Substitutions in a minibinder against a CheB-type methylesterase domain

Target, the CheB-type methylesterase domain of protein-glutamate methylesterase/protein-glutamine glutaminase 2 from Syntrophomonas wolfei subsp. wolfei: VIAIGASTGGPEAIYQIVKNFNQDTPGTVIVQHMPAGFTRMYAERLNDTCVVEVKEAQNNDQVKMGQVLIAPGEYQMRLKQKAGNYMVECHPGEKVNGHCPAVDVLFDSVAQSAGARAVGIILTGMGSDGARGLLAMRKAGARTIGQDEASCVVYGMPKVAYELGAVEKQYPLNYIGQALYKLINQL

Starting minibinder, 65 residues long: MLVVVWKLTKKEAKELKEIVIENLEKAGLSPEDVEPAIIVNGKLKAFKVQGFRYEVKDGVLYQVV

In silico complex, binder last:
Amino acid sequence: VIAIGASTGGPEAIYQIVKNFNQDTPGTVIVQHMPAGFTRMYAERLNDTCVVEVKEAQNNDQVKMGQVLIAPGEYQMRLKQKAGNYMVECHPGEKVNGHCPAVDVLFDSVAQSAGARAVGIILTGMGSDGARGLLAMRKAGARTIGQDEASCVVYGMPKVAYELGAVEKQYPLNYIGQALYKLINQL
Amino acid sequence: MLVVVWKLTKKEAKELKEIVIENLEKAGLSPEDVEPAIIVNGKLKAFKVQGFRYEVKDGVLYQVV
């Protein structure tokens, strides 16, 4: 399972990674800080321009190889495991770190349900959302990637995650896809 | 600072306006209560949704930071 969190500058950053995904890429779950309705438009845009299927997540969607799920605006999205299969739950909820969806909510759930079978990626964004959840993922055995300062629009979320010890290694945005595939091949 | 979100298609620009209006109505606000919303010739130019501030310039959606 690939888990990605982003905010300001995130739509382009996520595209630069997902544009190179193929139908053998592990199921991917994404929180982008974005309003309701915008998350659907964004998912449709990515689906139209990528080889992989991209959709806005619905409650109880299965996490599938070759598919990307975007958390809906105003919902918290969590990864769960049922009967040996990964799925997402999407529920309206309170803001976490000032956000709904929040990256920390997703990353904490990935740490609990996937552990070492996950790769976590934190990208450009203002604030600190995702840093603690990415640390939880790393402590659970997941590999973790951060966007580097030079390639960020806003070096906030990846900076806090790095300083907290959540990020195994940082890369320029244009190298994250390659770094990700190297890690996936080691799972 | 203006950060590019994406370049809007004609369809997306129309959908965007509908989304902004619907979000205001769900919050119990009218379009005239949306202080940062600027509409010129029926086109959105600047608006705020759920704490996010946006502008549209030359068909490109920007987030204002």

The site on the target combined a hydrophobic helical surface, formed by F38, M41 and Y42, with the adjoining loop from M34 to G37. Around them lay the charged R40, E44, R45 and E74, and a further patch including T8, P11 and V153. The starting binder met this site mainly with its first helix and its strands. All structures and effects described here were computed: a prediction of the interface decided each outcome, and nothing was measured.

Trial 1. F52Y left predicted affinity about the same. In the binder's third strand, F52 rested against target H33, M34 and P35. Tyrosine kept those contacts and added a hydrogen bond to target H99, but the bond brought no evident benefit, and F52 stayed.

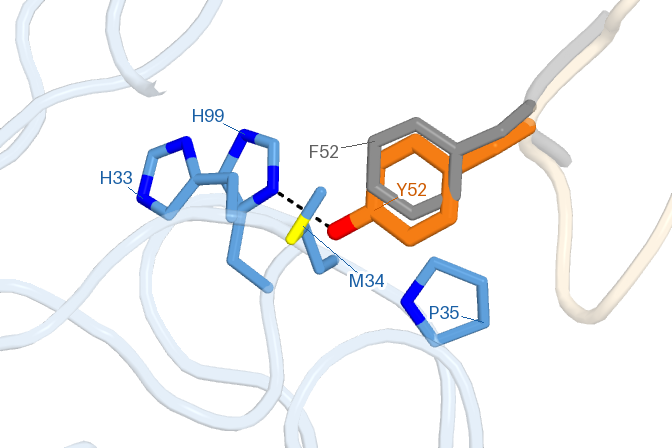
F52Y, with the old side chain in gray, the new one in orange and target H33, M34, P35 and H99 in blue. Here and below, any dashes link polar atoms that lie close in one sampled model; the description keeps to bonds found in a majority of the models.

Trial 2. With L16E, predicted affinity was far lower. L16, in the binder's first helix, had lain against target F38, and the glutamate variant could not be placed reliably on the target. Burying a charge beside an aromatic ring was probably too costly, and leucine was retained.

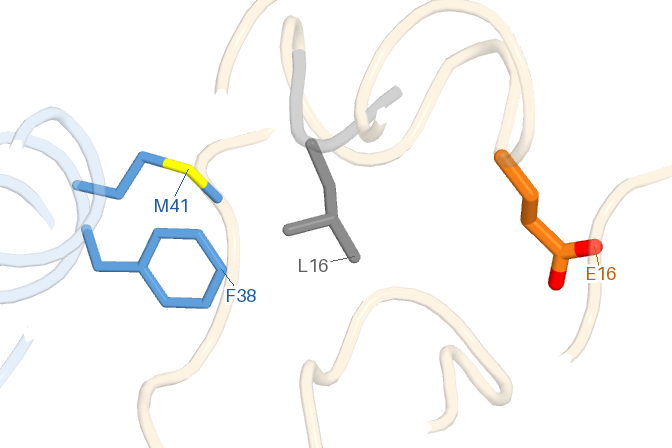
L16E superimposed on the earlier design's pose, beside target F38 and M41.

Trial 3. E15W made no appreciable difference to predicted affinity. Tryptophan removed a negative charge on the first helix that sat near target E44, and it contacted target R40, M41 and E44. Binder V49 also reached target F38, but binder I19 lost its contacts with F38 and M41. The gains and losses may have cancelled, and the substitution was not kept.

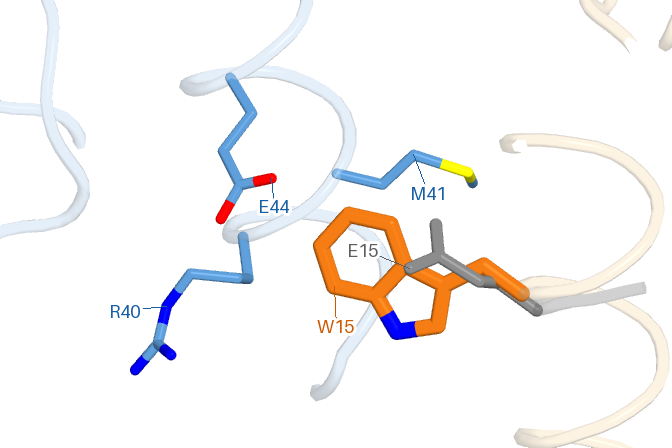
E15W with target R40, M41 and E44.

Trial 4. Y54R lowered predicted affinity sharply. The tyrosine, in the third strand, had contacted target P35 and F38, whereas arginine yielded no dependable model of the complex. Those nonpolar rings likely suited an aromatic partner better than a flexible, charged one.

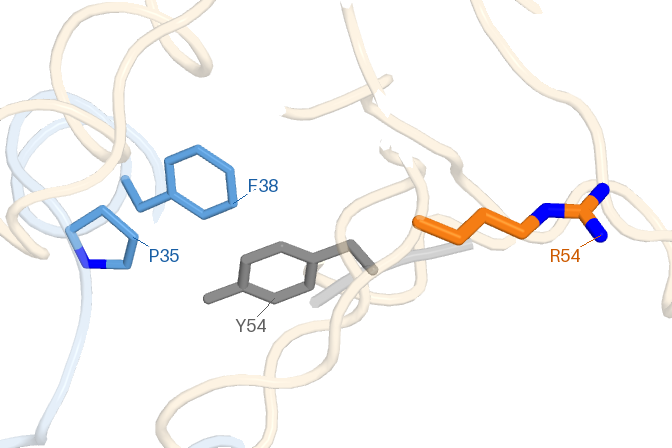
Y54R overlaid on the earlier design's pose, with target P35 and F38.

Trial 5. L61H also gave a much lower predicted affinity. L61, in the fourth strand, only grazed target F38, yet histidine left the binding arrangement uncertain. So light a contact hardly explained the loss, which suggested that leucine also supported the binder's own fold. The starting sequence remained the best design so far.

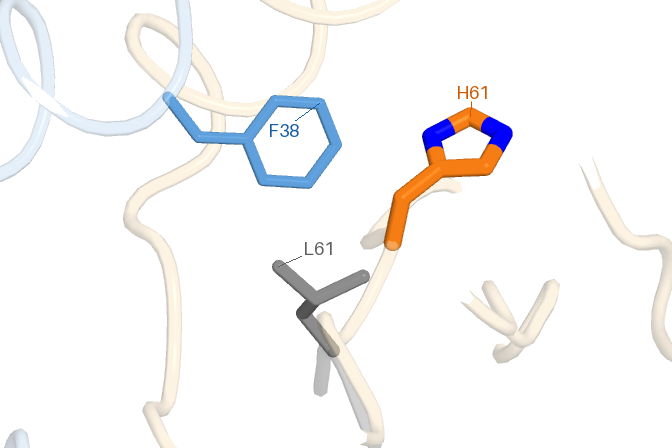
L61H placed on the earlier design's pose, near target F38.

Trial 6. I39T raised predicted affinity. Neither isoleucine nor threonine at this binder loop position touched the target consistently, so the contacts did not explain the gain. A smaller, more polar side chain may have suited the loop. The variant became the best design so far, and T39 was carried forward.

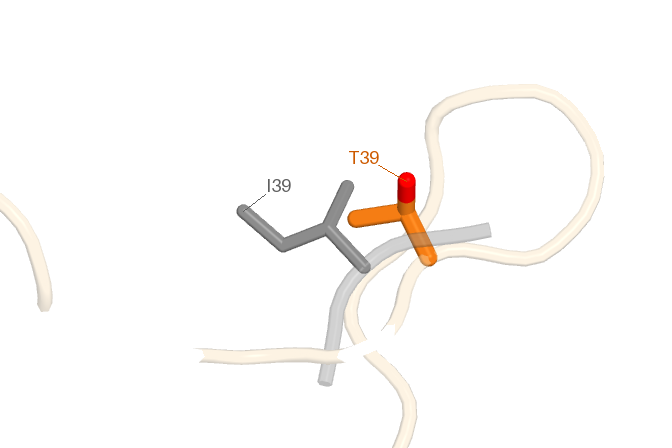
I39T, with no target residue close enough to be drawn.

Trial 7. After E12N, predicted affinity was lower. From the first helix, E12 had leaned on target M41 and formed a salt bridge with target R45, while the shorter, neutral asparagine scarcely reached either. Elsewhere, binder V49 gained contact with target F38 and binder W6 lost contact with target P11. The missing salt bridge was the likeliest cause, and E12 stayed.

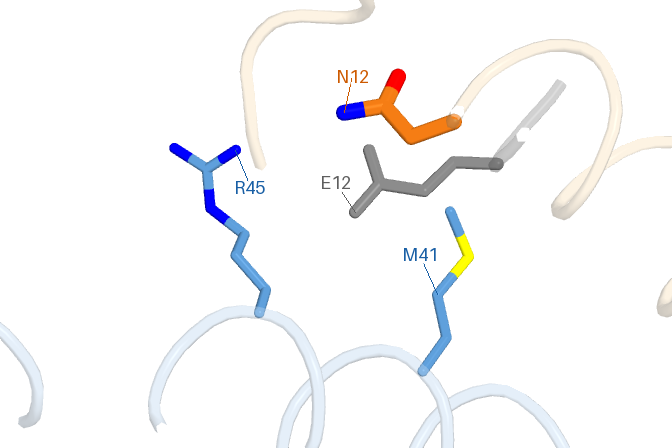
E12N with target M41 and R45.

Trial 8. L61P produced a large drop in predicted affinity. Where leucine had lightly touched target F38, proline gave no trustworthy complex to inspect. Proline lacks a backbone amide hydrogen and fits poorly in most strands, so it may have disturbed the sheet as well as removing leucine's packing.

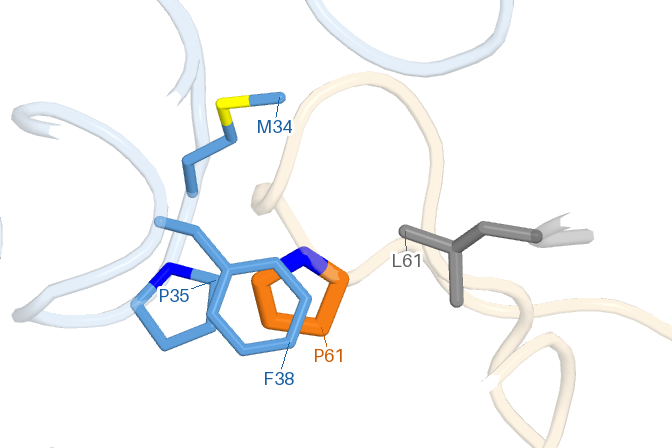
L61P superimposed on the earlier design's pose, with target M34, P35 and F38.

Trial 9. F52S gave a higher predicted affinity. Serine gave up the ring's contacts with target H33, M34 and P35 and made no lasting ones of its own. Binder Q50 lost its hydrogen bond to the backbone of target A36 and its packing against target E74, and binder W6 parted from target P11. Binder V20, however, now met target F38. Removing the ring may have let the first helix settle more favorably there. The best design so far now carried I39T+F52S.

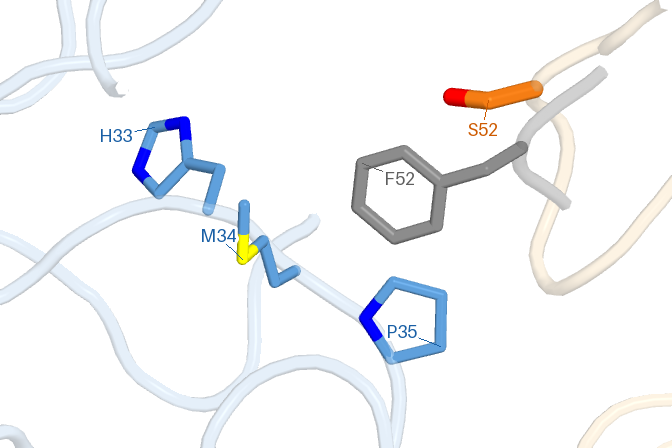
F52S with target H33, M34 and P35.

Trial 10. With L61I, predicted affinity was far lower. Isoleucine brushed target F38 much as leucine had, and binder E15 lost a contact with target M41, little to account for so large an effect. Because the two side chains share size and hydrophobicity, the result pointed to shape: branching nearer the backbone may have upset the binder's internal packing.

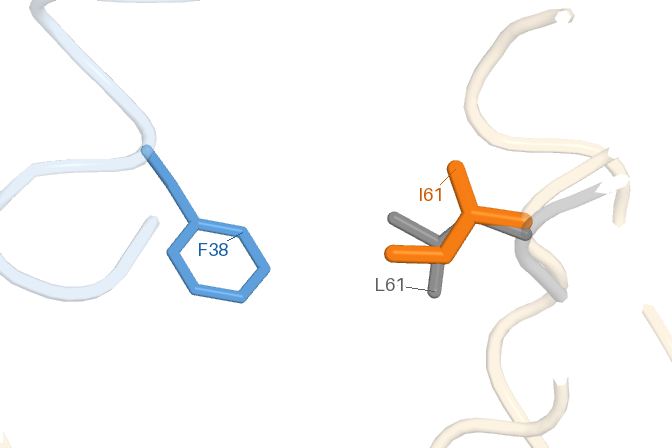
L61I beside target F38.

Trial 11. K26Q lowered predicted affinity. In the best design so far, K26 on the first helix formed a salt bridge with target E74, whereas glutamine made no persistent contact. Losing the positive charge opposite that acid plausibly explained the decline, and lysine was retained.

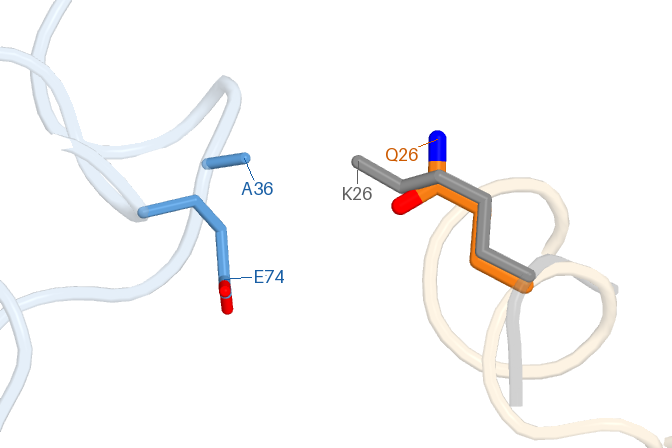
K26Q with target A36 and E74.

Trial 12. L61S sent predicted affinity far lower. Leucine's marginal contact with target F38 gave way to a complex that could not be modelled with confidence. Together with histidine, proline and isoleucine, the small, polar serine suggested that this position needed both the nonpolar bulk and the particular shape of leucine.

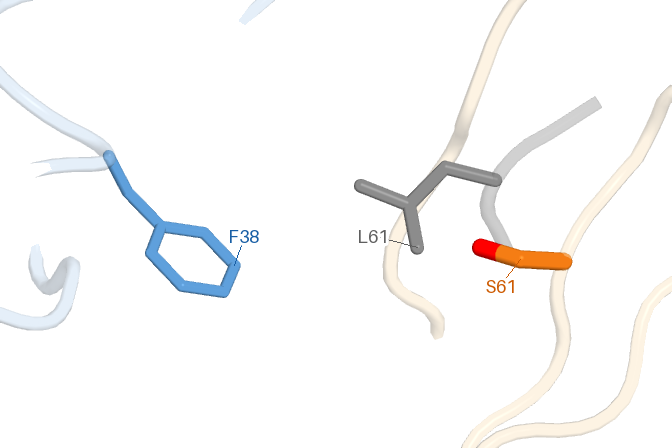
L61S overlaid on the earlier design's pose, near target F38.

Trial 13. With W6Q, predicted affinity was higher. In the first strand, W6 had spread across target M34, F38, M41, Y42 and R45, while glutamine lay against R45 alone. Binder V3 also lost contact with target T8, and binder E15 with target M41. These losses did not explain the improvement, although the bulky ring may have hindered the fit of the surrounding surface. W6Q joined I39T+F52S in the best design so far.

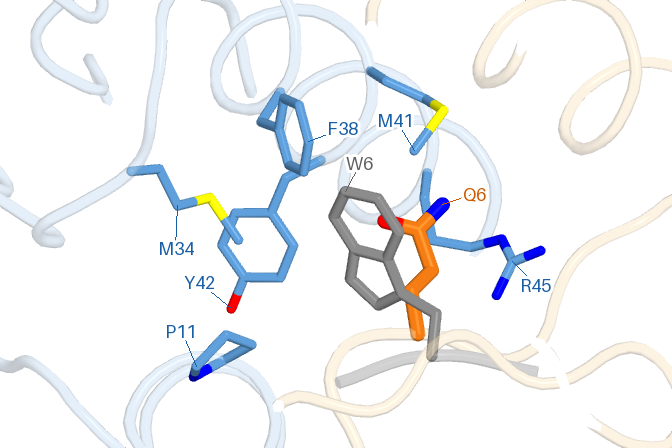
W6Q with target P11, M34, F38, M41, Y42 and R45.

Trial 14. P36V lowered predicted affinity greatly. Binder P36, in the second helix, had no regular contact with the target, yet the valine variant found no reliable binding position. The cause was presumably indirect, perhaps the loss of a backbone shape set by proline.

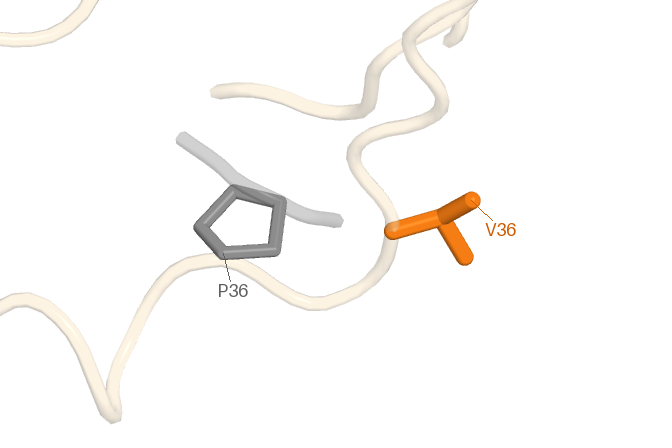
P36V placed on the earlier design's pose, with no target residue near enough to be drawn.

Trial 15. S52Y resulted in lower predicted affinity. Unlike serine, tyrosine contacted target H33, P35 and H99 and hydrogen-bonded to H99. Binder Q50 also regained its packing against target E74, and binder Y54 against target P35. As in trial 9, the small residue fared better despite touching less, suggesting that a ring here carried a cost the contacts did not reveal. S52 stayed.

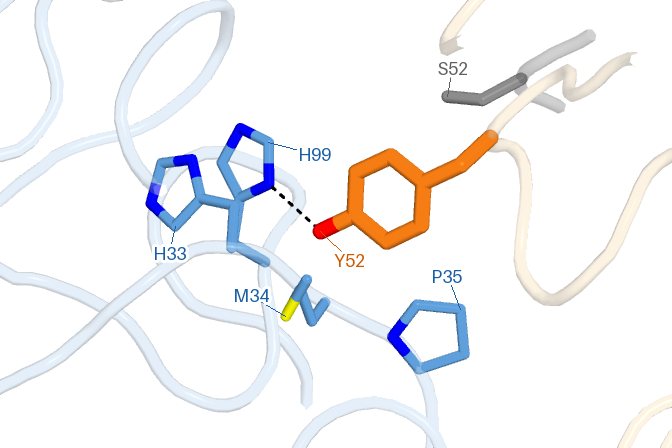
S52Y with target H33, P35 and H99.

Trial 16. After K43E, predicted affinity was lower. Neither residue at this binder loop position engaged the target steadily, though binder V5 lost its contact with target P11. The charge reversal may have shifted the loop or altered longer-range electrostatics, and it was not kept.

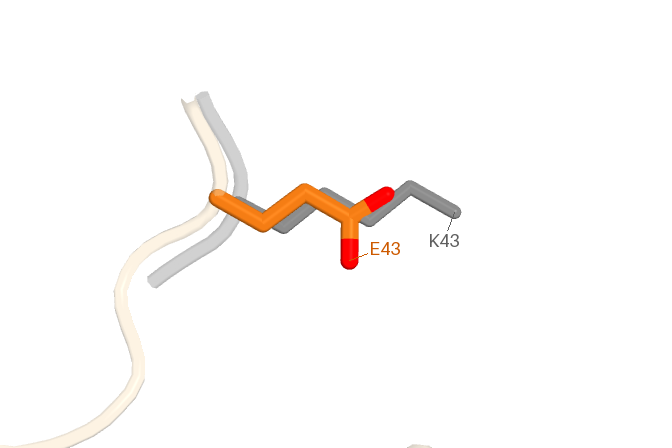
K43E, with no target residue close enough to appear.

Trial 17. K26G made predicted affinity far lower. By this stage K26 only skimmed target E74, and with glycine the binder's placement became uncertain. Like glutamine, glycine removed the charge, but it also tends to destabilize helices, which could explain the greater loss.

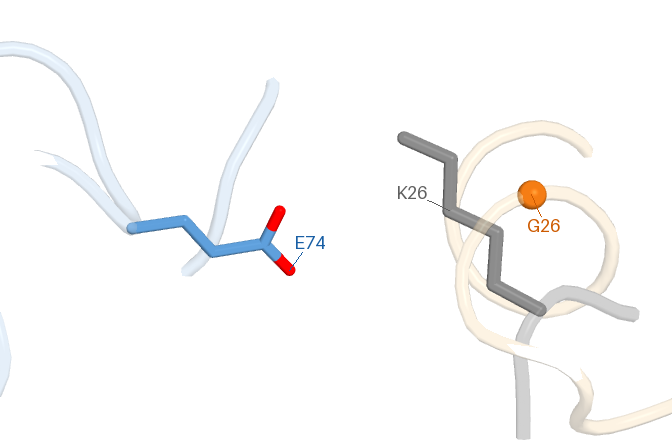
K26G superimposed on the earlier design's pose, with target E74.

Trial 18. Q6E led to a much lower predicted affinity. Glutamine had rested against target R45, and although glutamate might have paired with that arginine, no convincing complex emerged. Position 6 also lay near target M41 and Y42, a setting that may have accepted neutral tryptophan or glutamine but penalized a partly buried charge.

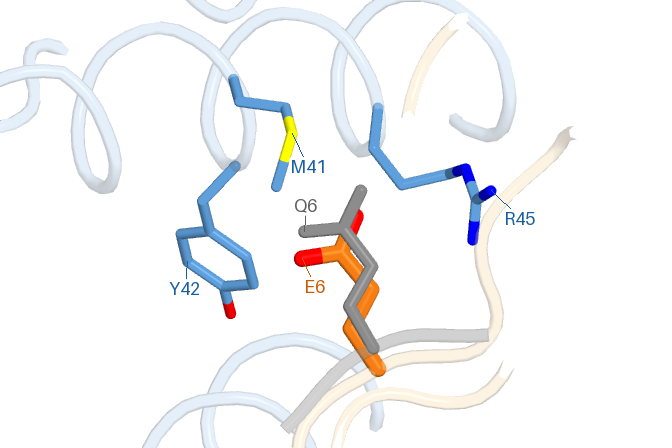
Q6E overlaid on the earlier design's pose, with target M41, Y42 and R45.

The best design overall carried W6Q+I39T+F52S, with a confidently modelled interface and a far higher predicted affinity than the start. Its sequence was: MLVVVQKLTKKEAKELKEIVIENLEKAGLSPEDVEPAITVNGKLKAFKVQGSRYEVKDGVLYQVV

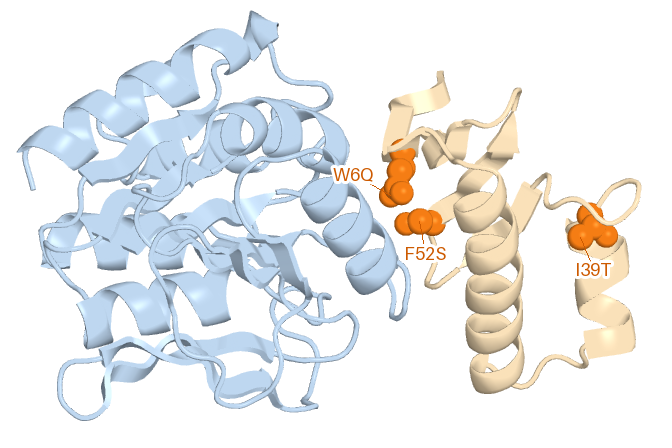
The whole final complex, with the target in pale blue, the binder in pale orange and the side chains changed by W6Q+I39T+F52S as orange spheres.

Against this target, the predictions favored a binder that surrounded target F38 with hydrophobic side chains, supplied in the final design by L16, I19, V20, F47, Y54 and L61. Binder L8, E12 and L16 covered target M41, while binder V49 and Q50 met target P35. Polar contacts bordered this center. An acid at binder position 12 and the backbone of binder K7 engaged target R45, binder E15 paired with target R40, and binder N23 and Q50 hydrogen-bonded to the target's A36 backbone and to E74, respectively. Lysine was preferred at binder position 26, near that same glutamate.

Within the binder, the predictions also favored neutral glutamine at position 6, small serine at 52 and threonine at 39. They disfavored glutamate at 6, 16 or 43, arginine at 54, and every replacement tried for L61 or P36, residues that probably helped hold the binder's shape. More contact was an unreliable guide: at positions 6 and 52, predicted affinity was higher once an aromatic ring gave way to a smaller, uncharged polar side chain.